# Nanobody mutations against an actinomycete RelE/ParE family toxin

The target is a type II toxin-antitoxin system RelE/ParE family toxin from Actinomycetes, possibly a single domain of it.

Target sequence: MALSFDPEAAERWKSLCASDKPYERAVRAAVGTVLRRLDQAPELHRVGAIQFGTTPTTWARTVDAGLGADWIVIWTTETEREIRILRIEPTPSL

Starting nanobody, numbered sequentially along the chain: QVQLAETGGGLVQPGGARTLSCAASESIDSMLLMGWYRQAPGKPRELVAEITPLGFTNYGDSLKGRFTISRDNAANTVNLQMNNLAPEDTALYYCNALADRRRRLYDYWGQGTQVTVSS

Here is the predicted structure of the unmutated complex.
Amino acid sequence: MALSFDPEAAERWKSLCASDKPYERAVRAAVGTVLRRLDQAPELHRVGAIQFGTTPTTWARTVDAGLGADWIVIWTTETEREIRILRIEPTPSL
Amino acid sequence: QVQLAETGGGLVQPGGARTLSCAASESIDSMLLMGWYRQAPGKPRELVAEITPLGFTNYGDSLKGRFTISRDNAANTVNLQMNNLAPEDTALYYCNALADRRRRLYDYWGQGTQVTVSS
């Protein structure tokens, strides 16, 4: 198990996983695919990721939940093989 | 219009196992999400399991790891392996597919297959 979640991200993910709404089901399918990749191969987390110059460094991947790159998953690393999910949220306009 | 056809339902003894299969009229890789729901009489429909083309899975909370969803691309089916069945698993099981067509979400449902766990 490579993933840990900040409280806000955990709450969002639990809500998405429980929803019957078609759009939220599409969101969890897209986000879940990203999370699976991060969990299965944490040492490869940077491949295809957007790097932010924050302190500590954060990484992101946009996902298309039906509105074209309309959600984003944001993470940082705790150790070489441990990823902390910071945010799962809609992508800001523009 | 996507057509979904469920097979594999029927009568099963408690503790038994059963595999449900959902055949789709279009490639299962073209769906955002496919899965199984169930509905017992007088109860709301509930998620059993779902899977994406790249292998993300999500399971309903009440299944206690007894059910496994998988994809068979050669047969173009999404399959549900159910183990250690109990009377509370008695329900009509529906296949579902969620698709994105020109930025609109479409839900497709099969007619359902009955699973009955006798005491």

All structures and binding effects here are computational predictions, with no experimental measurements behind them.

## Leucine in place of Asn58

The binder's Asn58, in CDR2, hydrogen-bonds to the backbone of target Cys17. Introduce leucine and the result is a predicted improvement in binding over the starting design.

Leu58 gives up that bond and packs against target Cys17 and Arg28, while binder Leu105 picks up target Leu67. Cysteine and the hydrocarbon stem of arginine probably suit a nonpolar neighbour. This mutant becomes the baseline.

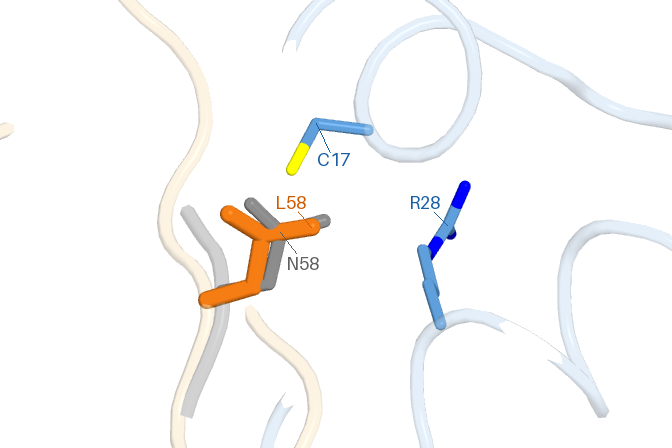
Leucine in place of Asn58 beside target Cys17 and Arg28, with the old side chain gray, the new one orange and target residues blue. These views use one predicted model apiece and draw its polar contacts as dashes; the description keeps to bonds found in a majority of the models.

## Arginine in place of Leu32, methionine of Leu33, serine of Asn96 and alanine of Asp107

In CDR1, Leu32 grazes target Ala26 and Ala29, and Leu33 rests on target Arg25 and Ala29. In CDR3, Asn96 hydrogen-bonds to that same Arg25 and Asp107 forms a salt bridge with it. With the four mutations in place, the binder is predicted to bind far worse.

No reliable pose emerges. Changing three partners of Arg25 at once is a likely cause, though the individual effects cannot be separated. The baseline stays.

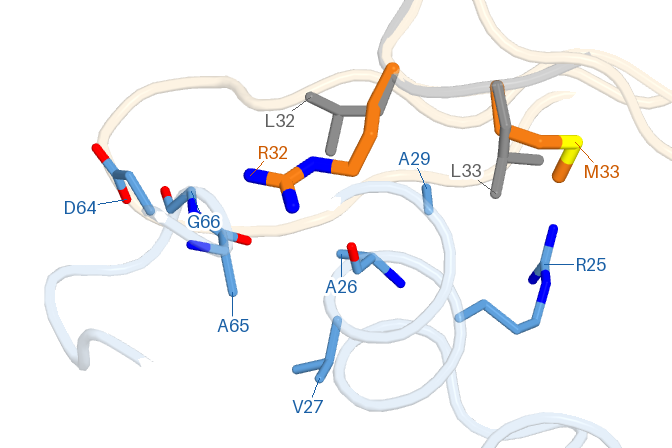
Methionine in place of Leu33 and arginine in place of Leu32, overlaid on the baseline pose near target Arg25, Ala26 and Ala29.

## Phenylalanine in place of Leu54 and Gly55, leucine of Phe56 and lysine of Leu98

In CDR2, Leu54 packs against target Thr33, Gly55 makes a backbone hydrogen bond with target Arg36, and Phe56 covers target Trp13, Ala29 and Gly32. Leu98, in CDR3, lies on target Pro22, Arg25 and Ala26. The modelled interface of this mutant is far poorer than the baseline's.

Its placement on the target is uncertain. Two new rings may crowd CDR2, and lysine would bring positive charge close to Arg25. None of the four is kept.

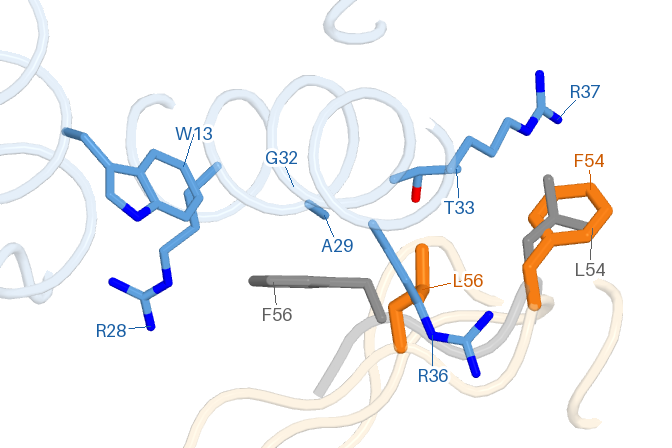
Leucine in place of Phe56 and phenylalanine in place of Leu54, overlaid on the baseline pose near target Trp13, Gly32 and Thr33.

## Glutamine in place of Glu50, aspartate of Leu98, phenylalanine of Arg103 and isoleucine of Leu105

Glu50, in CDR2, forms a salt bridge with target Arg28. In CDR3, Leu98 packs against target Pro22, Arg25 and Ala26, Arg103 skims target Gly66 and Leu67, and Leu105 contacts target Pro22, Tyr23, Ala26 and Leu67. Swap in all four and the nanobody ends up a much weaker predicted binder.

The model settles on no clear complex. Neutralising Glu50 and putting a charge in Leu98's packed position could each contribute. The baseline is unchanged.

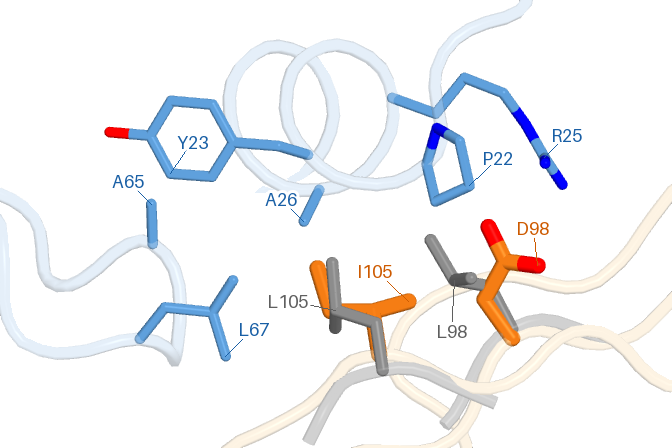
Isoleucine in place of Leu105 and aspartate in place of Leu98, overlaid on the baseline pose near target Pro22, Tyr23 and Ala26.

## Aspartate in place of Leu54

The binder's Leu54 sits in CDR2 against target Thr33. With aspartate there, predicted binding improves.

Asp54 keeps the Thr33 contact and adds salt bridges to target Arg36 and Arg37, plus a backbone hydrogen bond with Arg36. Binder Phe56 loses touch with target Ala29. A compact side chain probably fits this polar end of the helix better than leucine, and negative charge may help. Asp54 joins Leu58 in the baseline.

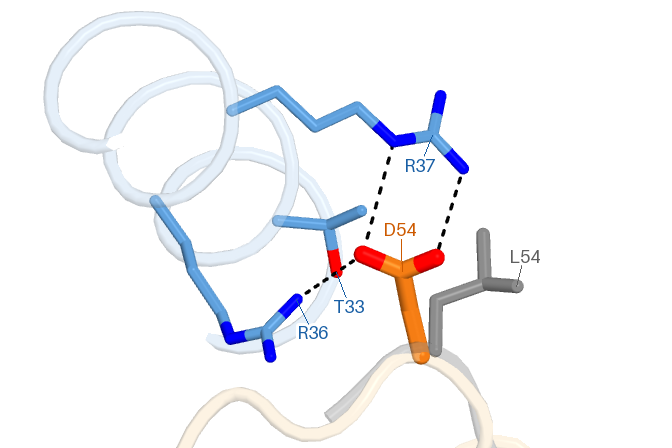
Aspartate in place of Leu54, with target Thr33, Arg36 and Arg37.

## Proline in place of Leu105

In the current baseline, CDR3's Leu105 packs against target Pro22, Tyr23 and Ala26. Set against that design, the proline mutant is found to be inferior in computed binding.

Pro105 makes no consistent target contact. Elsewhere, binder Leu32 reaches target Gly66, Leu98 reaches target Leu67, and Arg101 forms a salt bridge with target Asp64. In this setting, those gains apparently fail to offset the lost packing, and Leu105 stays.

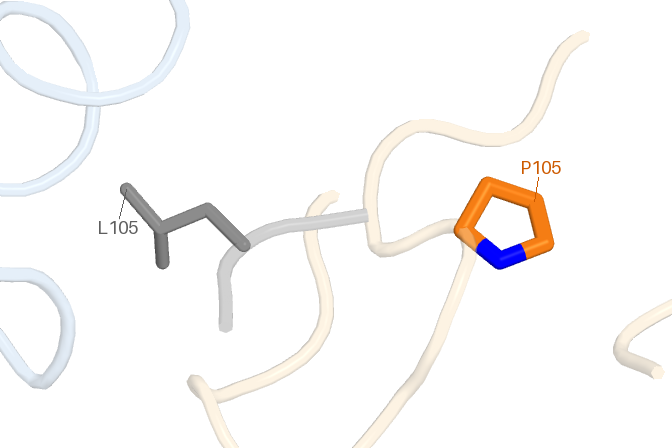
Proline in place of Leu105, with the old binder overlaid on the new pose and no target residue near enough to draw.

## Valine in place of Leu33, asparagine of Asp54, isoleucine of Leu98 and threonine of Leu105

Binder Leu33 touches target Arg25 and Ala29, while Asp54 engages target Thr33, Arg36 and Arg37. Binder Leu98 and Leu105 share target Pro22 and Ala26, also reaching Arg25 and Tyr23 respectively. Introduce these mutations and predicted binding declines steeply.

No dependable binding mode is found. Three leucines become residues that branch nearer the backbone, which may spoil their fit, and position 54 loses its charge. The baseline stands.

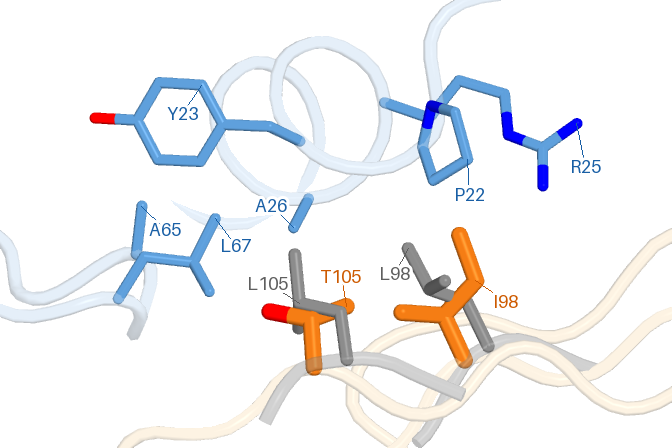
Threonine in place of Leu105 and isoleucine in place of Leu98, with target Pro22, Tyr23, Arg25 and Ala26.

## Glutamate in place of Asp100

Asp100, in CDR3, only brushes Gly66 in a target loop. With glutamate in place, the binder is expected to bind about as well as before.

The longer side chain packs against Gly66, but glycine offers little surface and no charge to pair with, which may explain the lack of gain. Asp100 is retained.

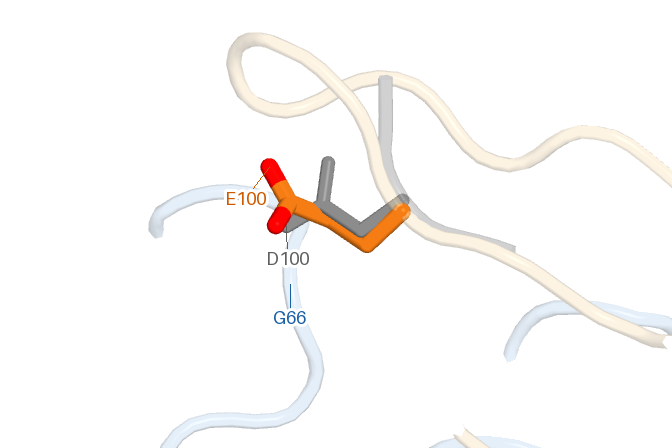
Glutamate in place of Asp100, with target Gly66.

## Glycine in place of Asp54

Binder Asp54 packs against target Thr33, forms salt bridges with Arg36 and Arg37, and makes a backbone hydrogen bond with Arg36. With glycine, the modelled interface is much worse than the baseline's.

Only the backbone bond survives. Glycine probably suffers from leaving Thr33 uncovered and loosening CDR2, with nothing to compensate. Asp54 stays.

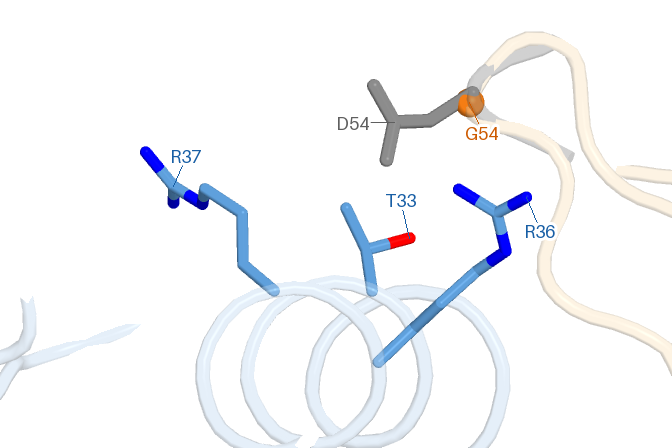
Glycine in place of Asp54, with target Thr33, Arg36 and Arg37.

## Tryptophan in place of Asp107

Asp107, in CDR3, forms a salt bridge with target Arg25. Swap in tryptophan and the predicted binder is far weaker.

The mutant has no well-defined pose. A bulky neutral ring cannot supply the countercharge and may also crowd the site. The mutation is dropped.

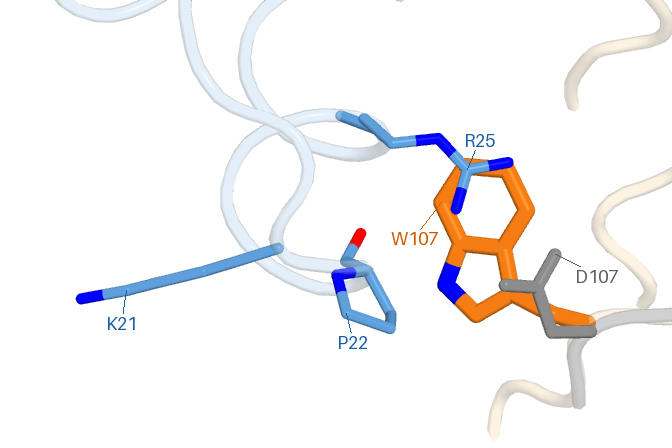
Tryptophan in place of Asp107, overlaid on the baseline pose near target Lys21, Pro22 and Arg25.

## Glycine in place of Leu32

Leu32, in CDR1, makes only glancing contact with target Ala26 and Ala29. With glycine, predicted binding weakens.

Gly32 has no stable target contact. So small a loss hardly explains the result, although glycine may make CDR1 too flexible. The baseline keeps Leu32.

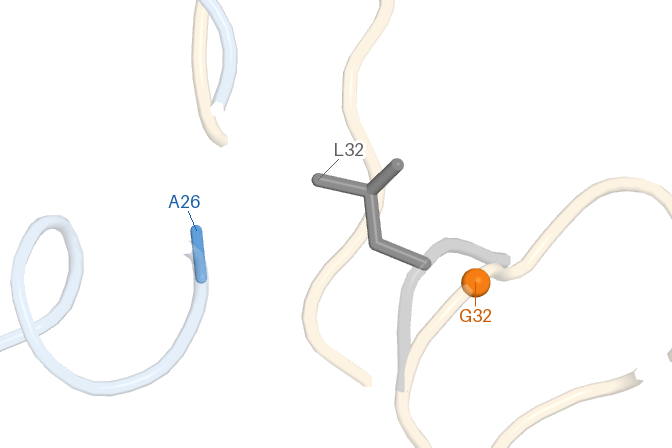
Glycine in place of Leu32, with target Ala26.

## Asparagine in place of Leu32, tryptophan of Phe56, valine of Asp100 and proline of Leu105

Binder Leu32 grazes target Ala26 and Ala29, and Phe56 packs against target Trp13 and Gly32. In CDR3, Asp100 brushes target Gly66, and Leu105 lies on target Pro22, Tyr23 and Ala26. Compared with the baseline, this mutant's computed binding is superior.

Trp56 spreads across target Trp13, Arg28, Ala29, Gly32 and Arg36, the small alanine and glycine plausibly leaving room for its larger ring. Val100 packs against target Gly66 and Leu67, and Pro105 against target Pro22 and Leu67. Asn32 lightly touches target Ala29 and Ala65.

No single mutation can take the credit. Proline at 105 is unfavourable alone, so either its fit depends on the others or they outweigh its cost. All four enter the baseline.

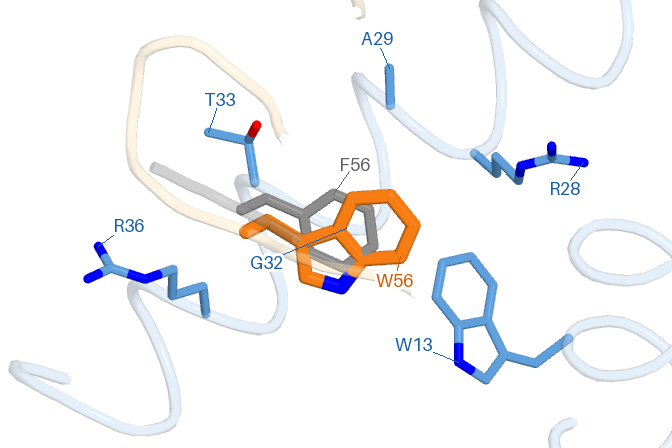
Tryptophan in place of Phe56, with target Trp13, Arg28, Ala29, Gly32 and Arg36.

## Tryptophan in place of Leu98

CDR3's Leu98 nestles against target Pro22, Arg25 and Ala26. Introduce tryptophan and the result is a large predicted drop in binding.

The complex can no longer be modelled with confidence. This spot probably lacks room for an indole, and Leu98 is kept.

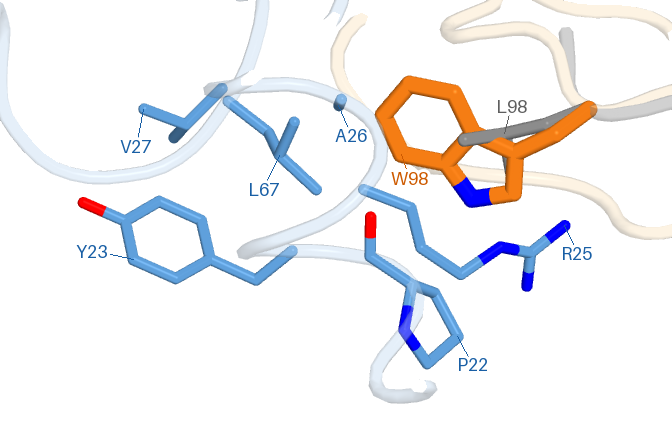
Tryptophan in place of Leu98, overlaid on the baseline pose near target Pro22, Arg25 and Ala26.

## Tryptophan in place of Asp107 on the updated baseline

Binder Asp107 still pairs with target Arg25. With tryptophan in place, the binder is predicted to bind far worse here too.

Again no reliable pose appears. The added packing elsewhere seemingly cannot make up for the lost charge or extra bulk. Asp107 stays.

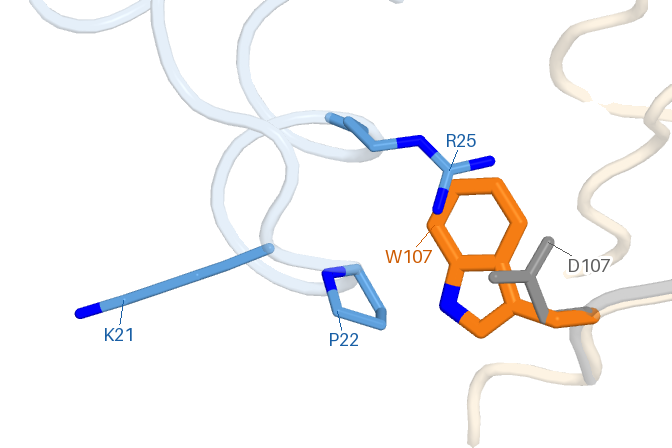
Tryptophan in place of Asp107, overlaid on the updated baseline's pose near target Lys21, Pro22 and Arg25.

## Proline in place of Asp54

Binder Asp54 retains its Thr33 packing, its backbone bond with Arg36 and its salt bridges to target Arg36 and Arg37. The modelled interface with proline is roughly equal to the baseline's.

Pro54 loses both salt bridges but keeps the other contacts, so charge appears dispensable in this background. Aspartate and proline are both compact and, unlike glycine, cover Thr33; proline's rigidity may also compensate. The baseline keeps Asp54.

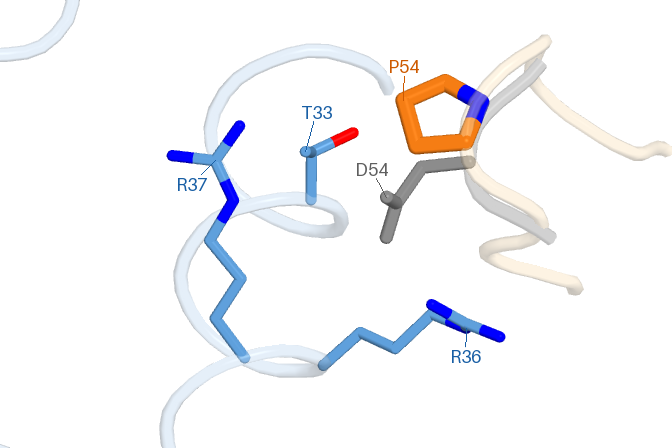
Proline in place of Asp54, with target Thr33, Arg36 and Arg37.

## Glutamate in place of Gly55

Gly55, in CDR2, makes a backbone hydrogen bond with target Arg36. Swap in glutamate and the mutant is predicted to bind much like the baseline.

Glu55 keeps that bond and forms no salt bridge, suggesting that its side chain adds little. Gly55 remains.

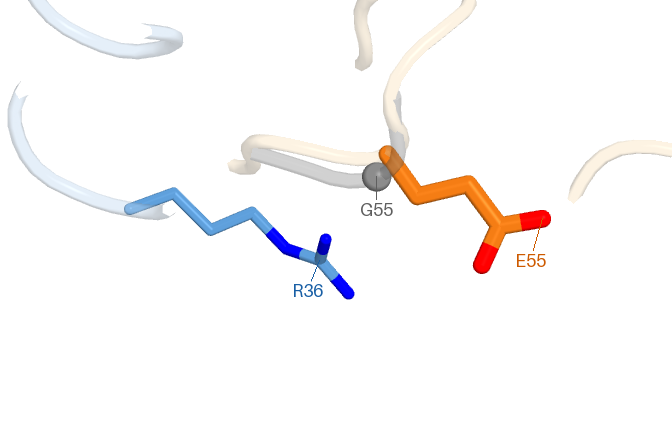
Glutamate in place of Gly55, with target Arg36.

## The resulting design and the target's preferences

The best design carries Asn32, Asp54, Trp56, Leu58, Val100 and Pro105. Its interface is modelled with confidence, and its predicted binding is far better than the starting nanobody's.

Final sequence: QVQLAETGGGLVQPGGARTLSCAASESIDSMNLMGWYRQAPGKPRELVAEITPDGWTLYGDSLKGRFTISRDNAANTVNLQMNNLAPEDTALYYCNALAVRRRRPYDYWGQGTQVTVSS

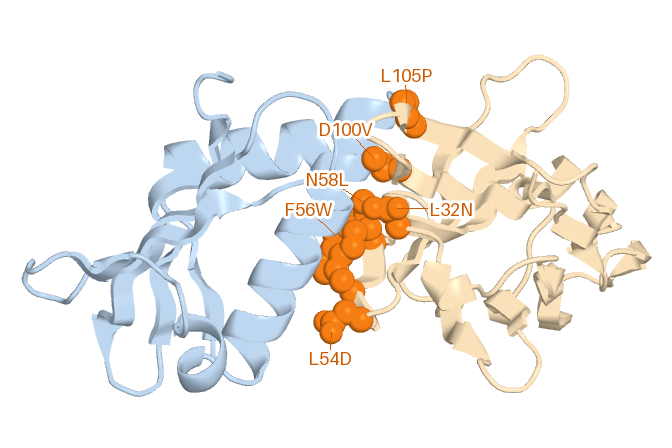
The whole final complex, with the target pale blue, the binder pale orange and side chains that differ from the start as orange spheres.

The predictions favor a binder that meets the target's helical arginines with polar partners and covers the surface between them. Target Arg25 takes a salt bridge from binder Asp107 and hydrogen bonds from Asn96 and framework Tyr37, while target Arg28 pairs with binder Glu50. Of these binder residues, only Asp107 is tested alone.

In CDR2, the predictions favor leucine at 58 and a compact residue against target Thr33 at 54, either aspartate or proline. Position 55 contributes through its backbone. A broad aromatic at 56 and nonpolar Val100 and Pro105 by target Leu67 are supported only as a group, together with Asn32. Leucines at 33 and 98 complete the packing around target Arg25.

The mutations to avoid, by these predictions, are tryptophan at 98 or 107, glycine at 32 or 54, and proline at 105 on its own.